Researcher: What is the target?

Modeller: A helix-turn-helix transcriptional regulator from Amycolatopsis, possibly just one domain of it. Our binder is a nanobody, and both chains are numbered sequentially. Every structure and outcome here is a computed prediction, not a measurement.

Researcher: The target sequence is MLRYIDEDRTGAARMNDEEARPFRALGDPVRWVVLRHLAAAPGEVGASELADVVTVGQPTLSYHLAVLREAGLIERRKEGRQHFHRIRPEAVAELAEFLEAGLLKGPTVDEQTTA

The starting nanobody is EVQLVESGGGLVQAGDSLRLSCTASGRTLSGLLVAWFRQAPGKEREFVSVIFVDDGVTDYADSVRGRFSISADSAKNTVYLQMNSLKPEDTAVYYCAVVSPSYGLPYTSVGAVLHWGQGTQVTVSS

This is the structural model for those sequences.
């Protein structure tokens, strides 16, 4: 898999820490429920509604929202002490594209990158 | 990897106040959920308090609610536990911890702990 060019056969053949972060963020059932709820919502969702959906303590919800936000999967708008969240569909699409290019289509670079 | 160092423990009298500090090295506490647990002699570790460092959202065990206050200073990479109106039953080793809770594994469970500090002894004499 590694190669002399930059240890990467395609743009998706290797994954650095920044590229891995969104995938790590998806790997939690609380965060998945949050994302599903945000994806289904017609607009922004307040923190109190999310707390009812996931039924975890408020500090736990705040932690998981921060993980999602730092991974670039959601964005937050503050209004006074209230926080509103929405999914970033373009970020999710980017992950799907990364998986497709790297795993489903496979390397298309010929022998020079197949070490 | 994060290393947590607690300080500020000691011997005090009932009714006194004491402030514990938990300073992290190797990683910023920003983005982390930080808790205090305590272990009295012959007992299991029990949850005391938790804070999400970034927004200051907190929770407390019922036994300490109203008496203890957790706070964070991100610039100093430190979490504090202010303990007021101390009682002999508060005598314990106090541990700072980074927790990662999820369904069925709440921050009140030792199972949610990713990293423990070494602990600091608090002794409250009557």
């Amino acid at each position: 898999m590694l190669r002399y060019i930059d240890e990467d056969r395609t743009g998706a053949a290797r994954m650095n820490d920044e590229e891995a972060r969104p995938f790590r963020a998806l790997g939690d059932p609380v965060r998945w429920v949050v994302l599903r709820h945000l994806a289904a919502a017609p607009g922004e969702v307040g923190a109190s509604e999310l707390a009812d959906v996931v039924t975890v303590g408020q500090p736990t919800l705040s932690y998981h929202l921060a993980v999602l936000r730092e991974a670039g999967l959601i964005e937050r708008r503050k209004e006074g002490r209230q926080h509103f969240h929405r999914i970033r569909p373009e970020a999710v699409a980017e992950l799907a594209e990364f998986l497709e290019a790297g795993l489903l289509k496979g390397p298309t670079v010929d022998e020079q990158t197949t070490a | 990897e994060v290393q947590l160092v607690e300080s500020g423990g000691g011997l005090v009298q009932a009714g006194d106040s004491l402030r514990l500090s938990c300073t992290a090295s190797g990683r910023t506490l920003s983005g982390l959920l930080v808790a205090w647990f305590r272990q009295a002699p012959g007992k299991e570790r029990e949850f005391v308090s938790v804070i999400f460092v970034d927004d200051g959202v907190t929770d407390y065990a019922d036994s300490v609610r109203g008496r203890f206050s957790i706070s964070a200073d991100s610039a100093k990479n430190t979490v504090y536990l202010q303990m007021n109106s101390l009682k002999p039953e508060d005598t314990a080793v106090y541990y700072c911890a980074v927790v990662s809770p999820s369904y069925g594994l709440p921050y009140t469970s030792v199972g949610a702990v990713l990293h423990w500090g070494q602990g600091t002894q608090v002794t409250v004499s009557s």

Where does it sit?

Modeller: Mainly on a helical stretch of the target that includes Pro59, Thr60, Ser62, Tyr63 and His64, with Asp28 and Arg31 nearby.

Researcher: How does the variant with S102Y and Y107I, both in CDR3, bind compared with the start?

Modeller: It is predicted to bind more tightly and becomes the incumbent, the design that further substitutions build on. The contacts hardly explain why. The binder's Ser102 hydrogen-bonded to target Asp28, whereas Tyr102 finds no lasting partner. Tyr107 lay against target Pro59 and Thr60, while Ile107 only grazes Thr60. The binder's Phe52 does gain contact with Pro59.

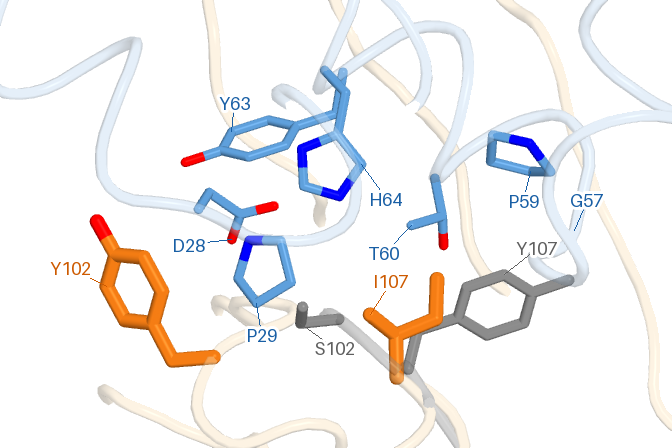
S102Y and Y107I near target Asp28, Pro59 and Thr60, with old side chains gray, new ones orange and target residues blue. The close-ups each come from a single predicted structure, whose polar contacts are dashed; the text goes by what most predictions agree on, which may be fewer bonds.

Researcher: Is the variant with L33I in CDR1, plus F52Y and D55K in CDR2, predicted to bind more strongly?

Modeller: No, far more weakly, with no reliable placement on the target. In the incumbent, Leu33 and Phe52 both cover target Pro59 and Tyr63, and Asp55 hydrogen-bonds to target Ser62. Altered branching, an added hydroxyl or the reversed charge could each be responsible.

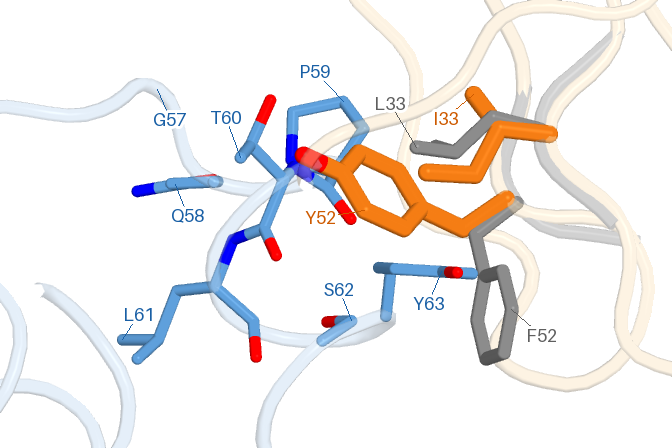
L33I and F52Y near target Pro59, Ser62 and Tyr63, overlaid on the earlier pose.

Researcher: What is the net effect of L33Y, F52Y and D59R?

Modeller: A large predicted loss, again without a credible pose. All three original binder residues touch target Pro59. Larger side chains may crowd that proline, though no single substitution can be blamed.

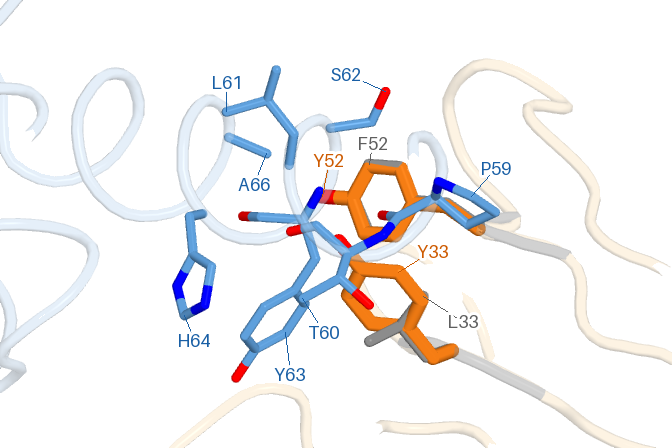
L33Y and F52Y around target Pro59 and Tyr63, overlaid on the earlier pose.

Researcher: Would you expect T58A in CDR2, with P106G and I107Y in CDR3, to destabilise the complex?

Modeller: No, it is likely stabilised greatly, and this becomes the incumbent. The restored Tyr107 rests against target Gly57 and Pro59, which isoleucine missed. Binder position 58 still only brushes Pro59, and 106 has no stable contact either way. Meanwhile, Tyr102 now hydrogen-bonds to target Arg31 and Tyr63 and packs against the latter, although the binder's Leu33 leaves Tyr63 and its Pro101 leaves Thr60. Glycine may let the loop resettle, but the credit belongs to the set.

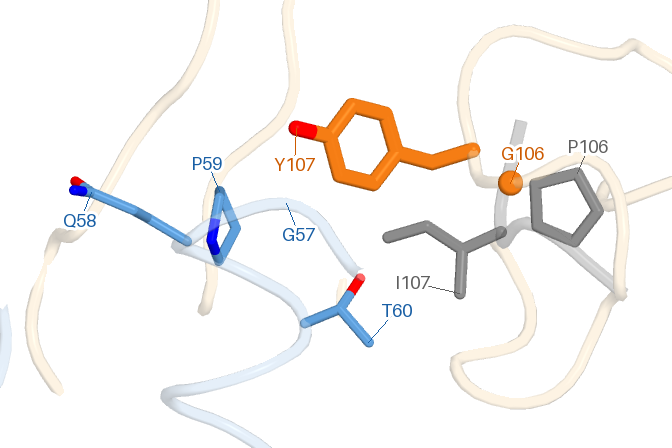
P106G and I107Y beside target Gly57 and Pro59.

Researcher: Would D59F, in CDR2, disrupt binding?

Modeller: Yes, severely, in the prediction. Phenylalanine touches target Pro59 as aspartate did, and the backbone of binder Pro101 gains a hydrogen bond to target His64. However, Tyr107 loses Pro59 and Tyr102 loses its bond to Arg31. The bulky ring may displace CDR3.

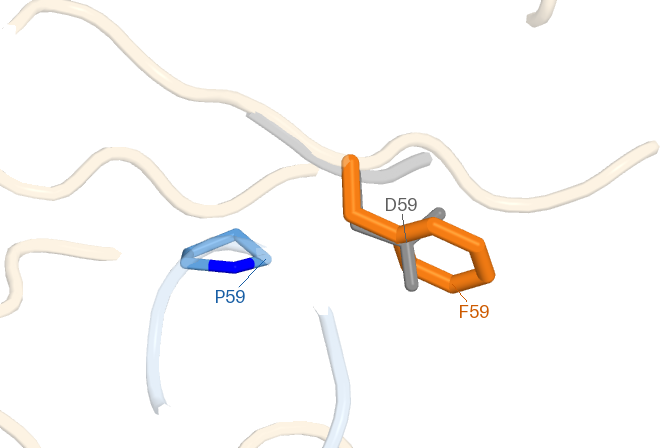
D59F next to target Pro59.

Researcher: How does the variant with F52L, V57P and Y107K compare with the incumbent?

Modeller: It is predicted to bind far more weakly, and its position is uncertain. The binder's Phe52 spanned target Pro59, Ser62, Tyr63 and Ala66, its Val57 met Gln58, Pro59 and Ser62, and its Tyr107 met Gly57 and Pro59. Removing two rings and constraining the backbone with proline plausibly dismantles that packing.

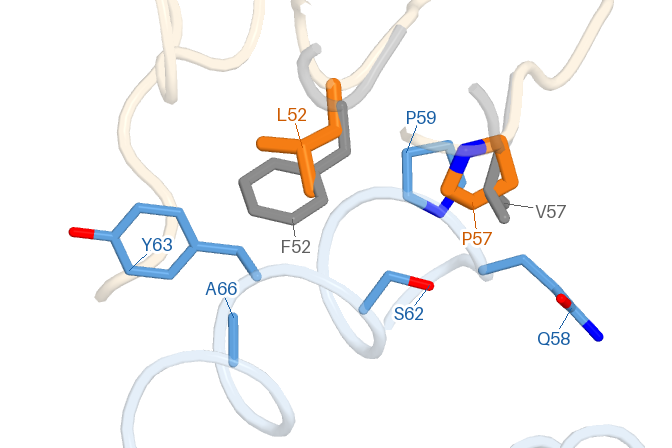
F52L and V57P near target Gln58, Pro59, Ser62 and Tyr63.

Researcher: Do A58T, Y102R and G111S give stronger predicted binding?

Modeller: No, it appears much weaker. Arg102 holds nothing steadily, whereas tyrosine bonded to target Arg31 and Tyr63 and packed against Tyr63 and His64. Binder position 58 still grazes Pro59, and 111 stays out of contact. Leu33 regains Tyr63 and Pro101 regains Thr60, but Phe52 loses Pro59. I suspect the missing tyrosine most, though this trial doesn't isolate it.

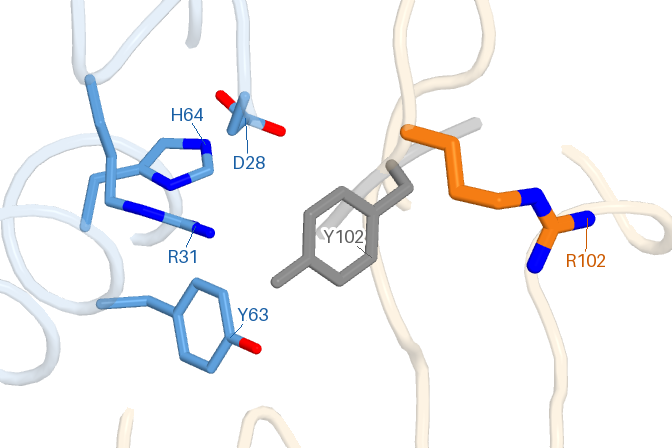
Y102R near target Asp28, Arg31, Tyr63 and His64.

Researcher: What is the net effect of L33V, D54N and Y102F?

Modeller: A large computed loss, with no trustworthy pose. Neutralising the binder's Asp54 should ease repulsion from target Glu70. But valine shortens a side chain that reached Pro59 and Thr60, and phenylalanine lacks Tyr102's hydrogen-bonding hydroxyl. Any benefit from asparagine is hidden.

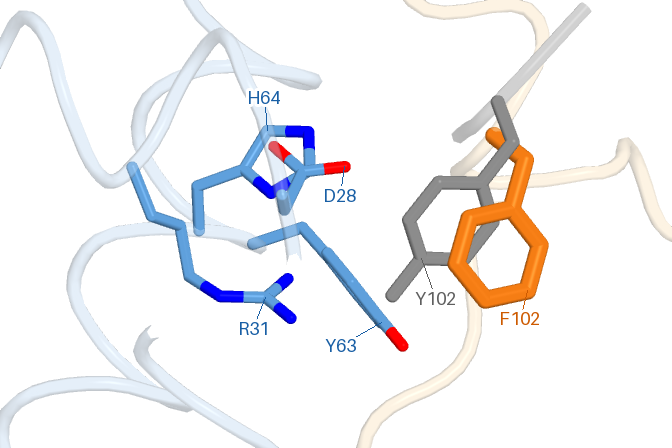
Y102F near target Arg31 and Tyr63, overlaid on the earlier pose.

Researcher: Would you expect F52V, V57T and Y107F to destabilise the complex?

Modeller: Yes, probably greatly, and no dependable pose emerges. All three positions bordered target Pro59. Valine offers much less surface than Phe52, threonine brings a polar group into Val57's packing, and position 107 loses its hydroxyl. Their contributions can't be separated here.

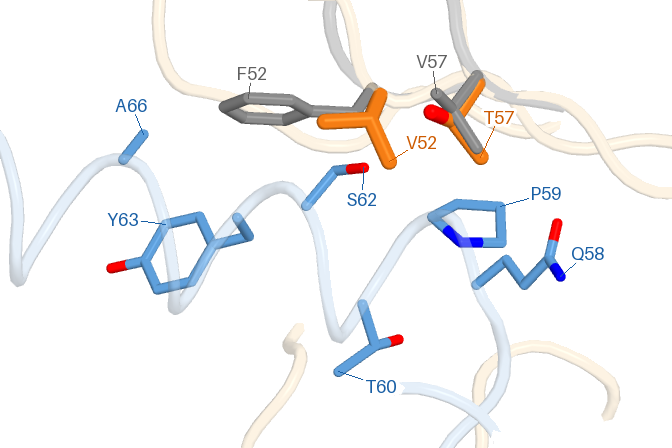
F52V and V57T around target Pro59 and Ser62, overlaid on the earlier pose.

Researcher: Would L105G, in CDR3, disrupt binding?

Modeller: No, it enhances predicted binding and becomes the incumbent. Neither leucine nor glycine makes sustained contact with the target, but the binder's Tyr102 now also packs against target Asp28. A smaller, more flexible residue may help the loop seat that tyrosine.

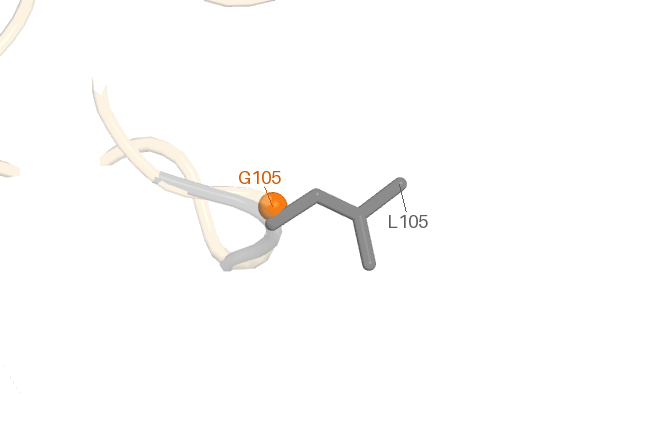
L105G, with no target residue close enough to be drawn.

Researcher: How does Y102F alone compare with the incumbent?

Modeller: It is predicted to bind more weakly. The ring still lies against target Tyr63 and His64, but the hydrogen bonds to Arg31 and Tyr63 vanish, along with the Asp28 contact. Only the hydroxyl differs, so it appears to help anchor the loop.

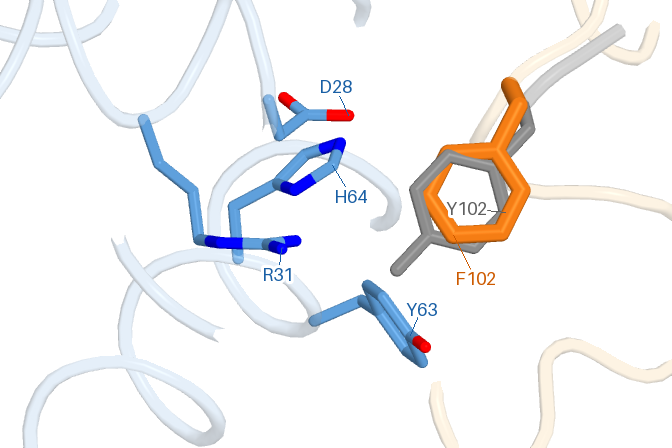
Y102F among target Asp28, Arg31, Tyr63 and His64.

Researcher: Is the variant with G31Q, L33Y and F52V predicted to bind more strongly?

Modeller: No, far more weakly, and it has no convincing placement. The binder's Gly31 skimmed target Tyr63, while Leu33 and Phe52 flanked Pro59. Adding bulk in CDR1 while shrinking position 52 may spoil the fit.

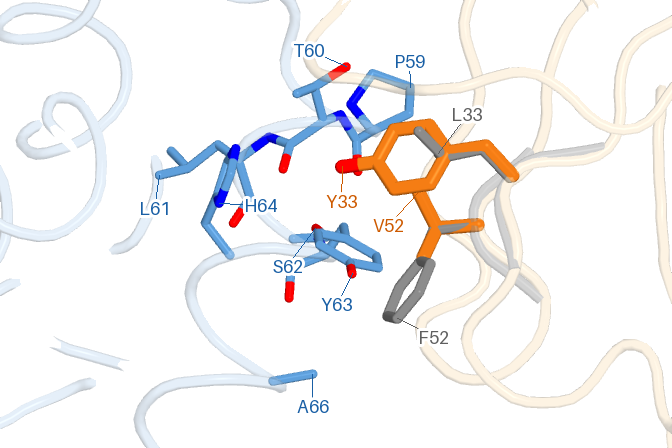
L33Y and F52V near target Pro59 and Tyr63, overlaid on the earlier pose.

Researcher: What is the net effect of D59E and Y107R?

Modeller: A net loss in predicted binding. Glutamate keeps aspartate's contact with target Pro59, but Arg107 gives up tyrosine's packing on Gly57 and Pro59. A flexible, charged chain probably suits that uncharged surface poorly, though glutamate may contribute too.

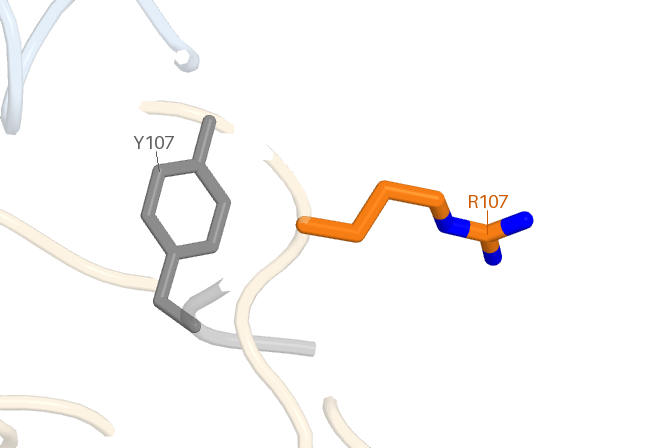
Y107R, with the old binder overlaid on the new pose and no target residue close enough to be drawn.

Researcher: Would you expect Y107F alone to destabilise the complex?

Modeller: Yes, it is likely less stable. Phenylalanine meets target Gly57 and Pro59 just as tyrosine does, so the contacts don't reveal why the hydroxyl helps.

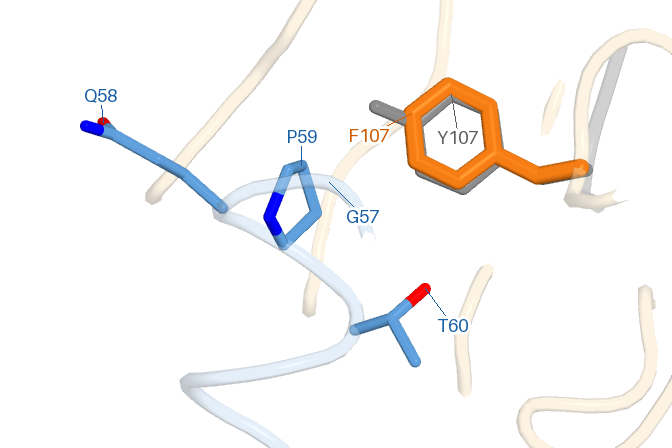
Y107F beside target Gly57 and Pro59.

Researcher: Would F52W and D59E disrupt binding?

Modeller: Yes, the prediction is far weaker, with no reliable pose. Glu59 was compatible with a pose earlier, so suspicion falls on tryptophan. It may be too large for Phe52's place against target Pro59, Ser62, Tyr63 and Ala66.

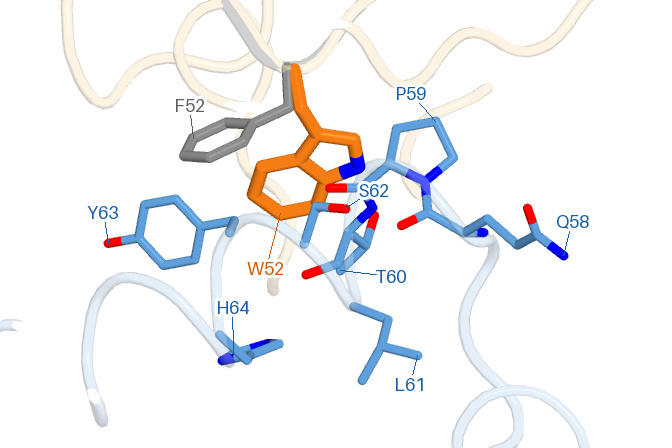
F52W near target Pro59, Ser62 and Tyr63, overlaid on the earlier pose.

Researcher: Which design is best overall?

Modeller: The incumbent carrying T58A, S102Y, L105G and P106G, with Tyr107 restored. It has a confidently modelled interface and is predicted to bind far better than the start.

Its sequence is EVQLVESGGGLVQAGDSLRLSCTASGRTLSGLLVAWFRQAPGKEREFVSVIFVDDGVADYADSVRGRFSISADSAKNTVYLQMNSLKPEDTAVYYCAVVSPYYGGGYTSVGAVLHWGQGTQVTVSS

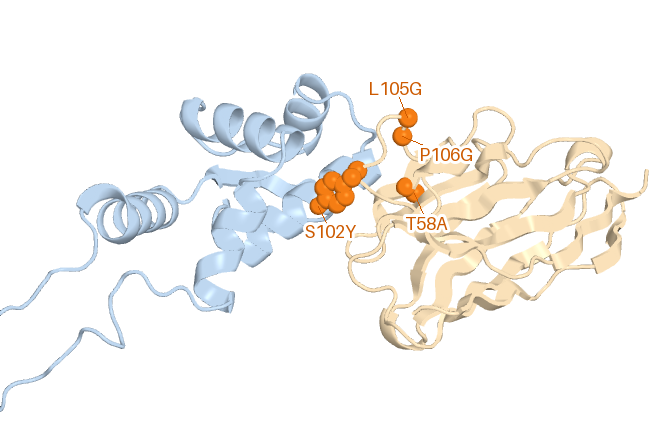
The final complex, with the target pale blue, the binder pale orange and side chains differing from the start as orange spheres.

Researcher: What does this target want from a binder?

Modeller: The predictions favor close, largely hydrophobic packing around target Pro59, from the binder's Leu33, Val50, Phe52, Val57 and Tyr107, with Asp55 hydrogen-bonding to target Ser62. They favor tyrosine at 102, its ring against target Tyr63 and His64 and its hydroxyl available to Arg31. Tyrosine beats phenylalanine at both 102 and 107. Glycine helps at 105, apparently indirectly, and perhaps at 106.

They disfavor phenylalanine in place of the binder's Asp59, and probably positive charges at 102 or 107. Leu33 and Phe52 are safest left alone: every variant changing either lost its predicted pose, although always with other substitutions present.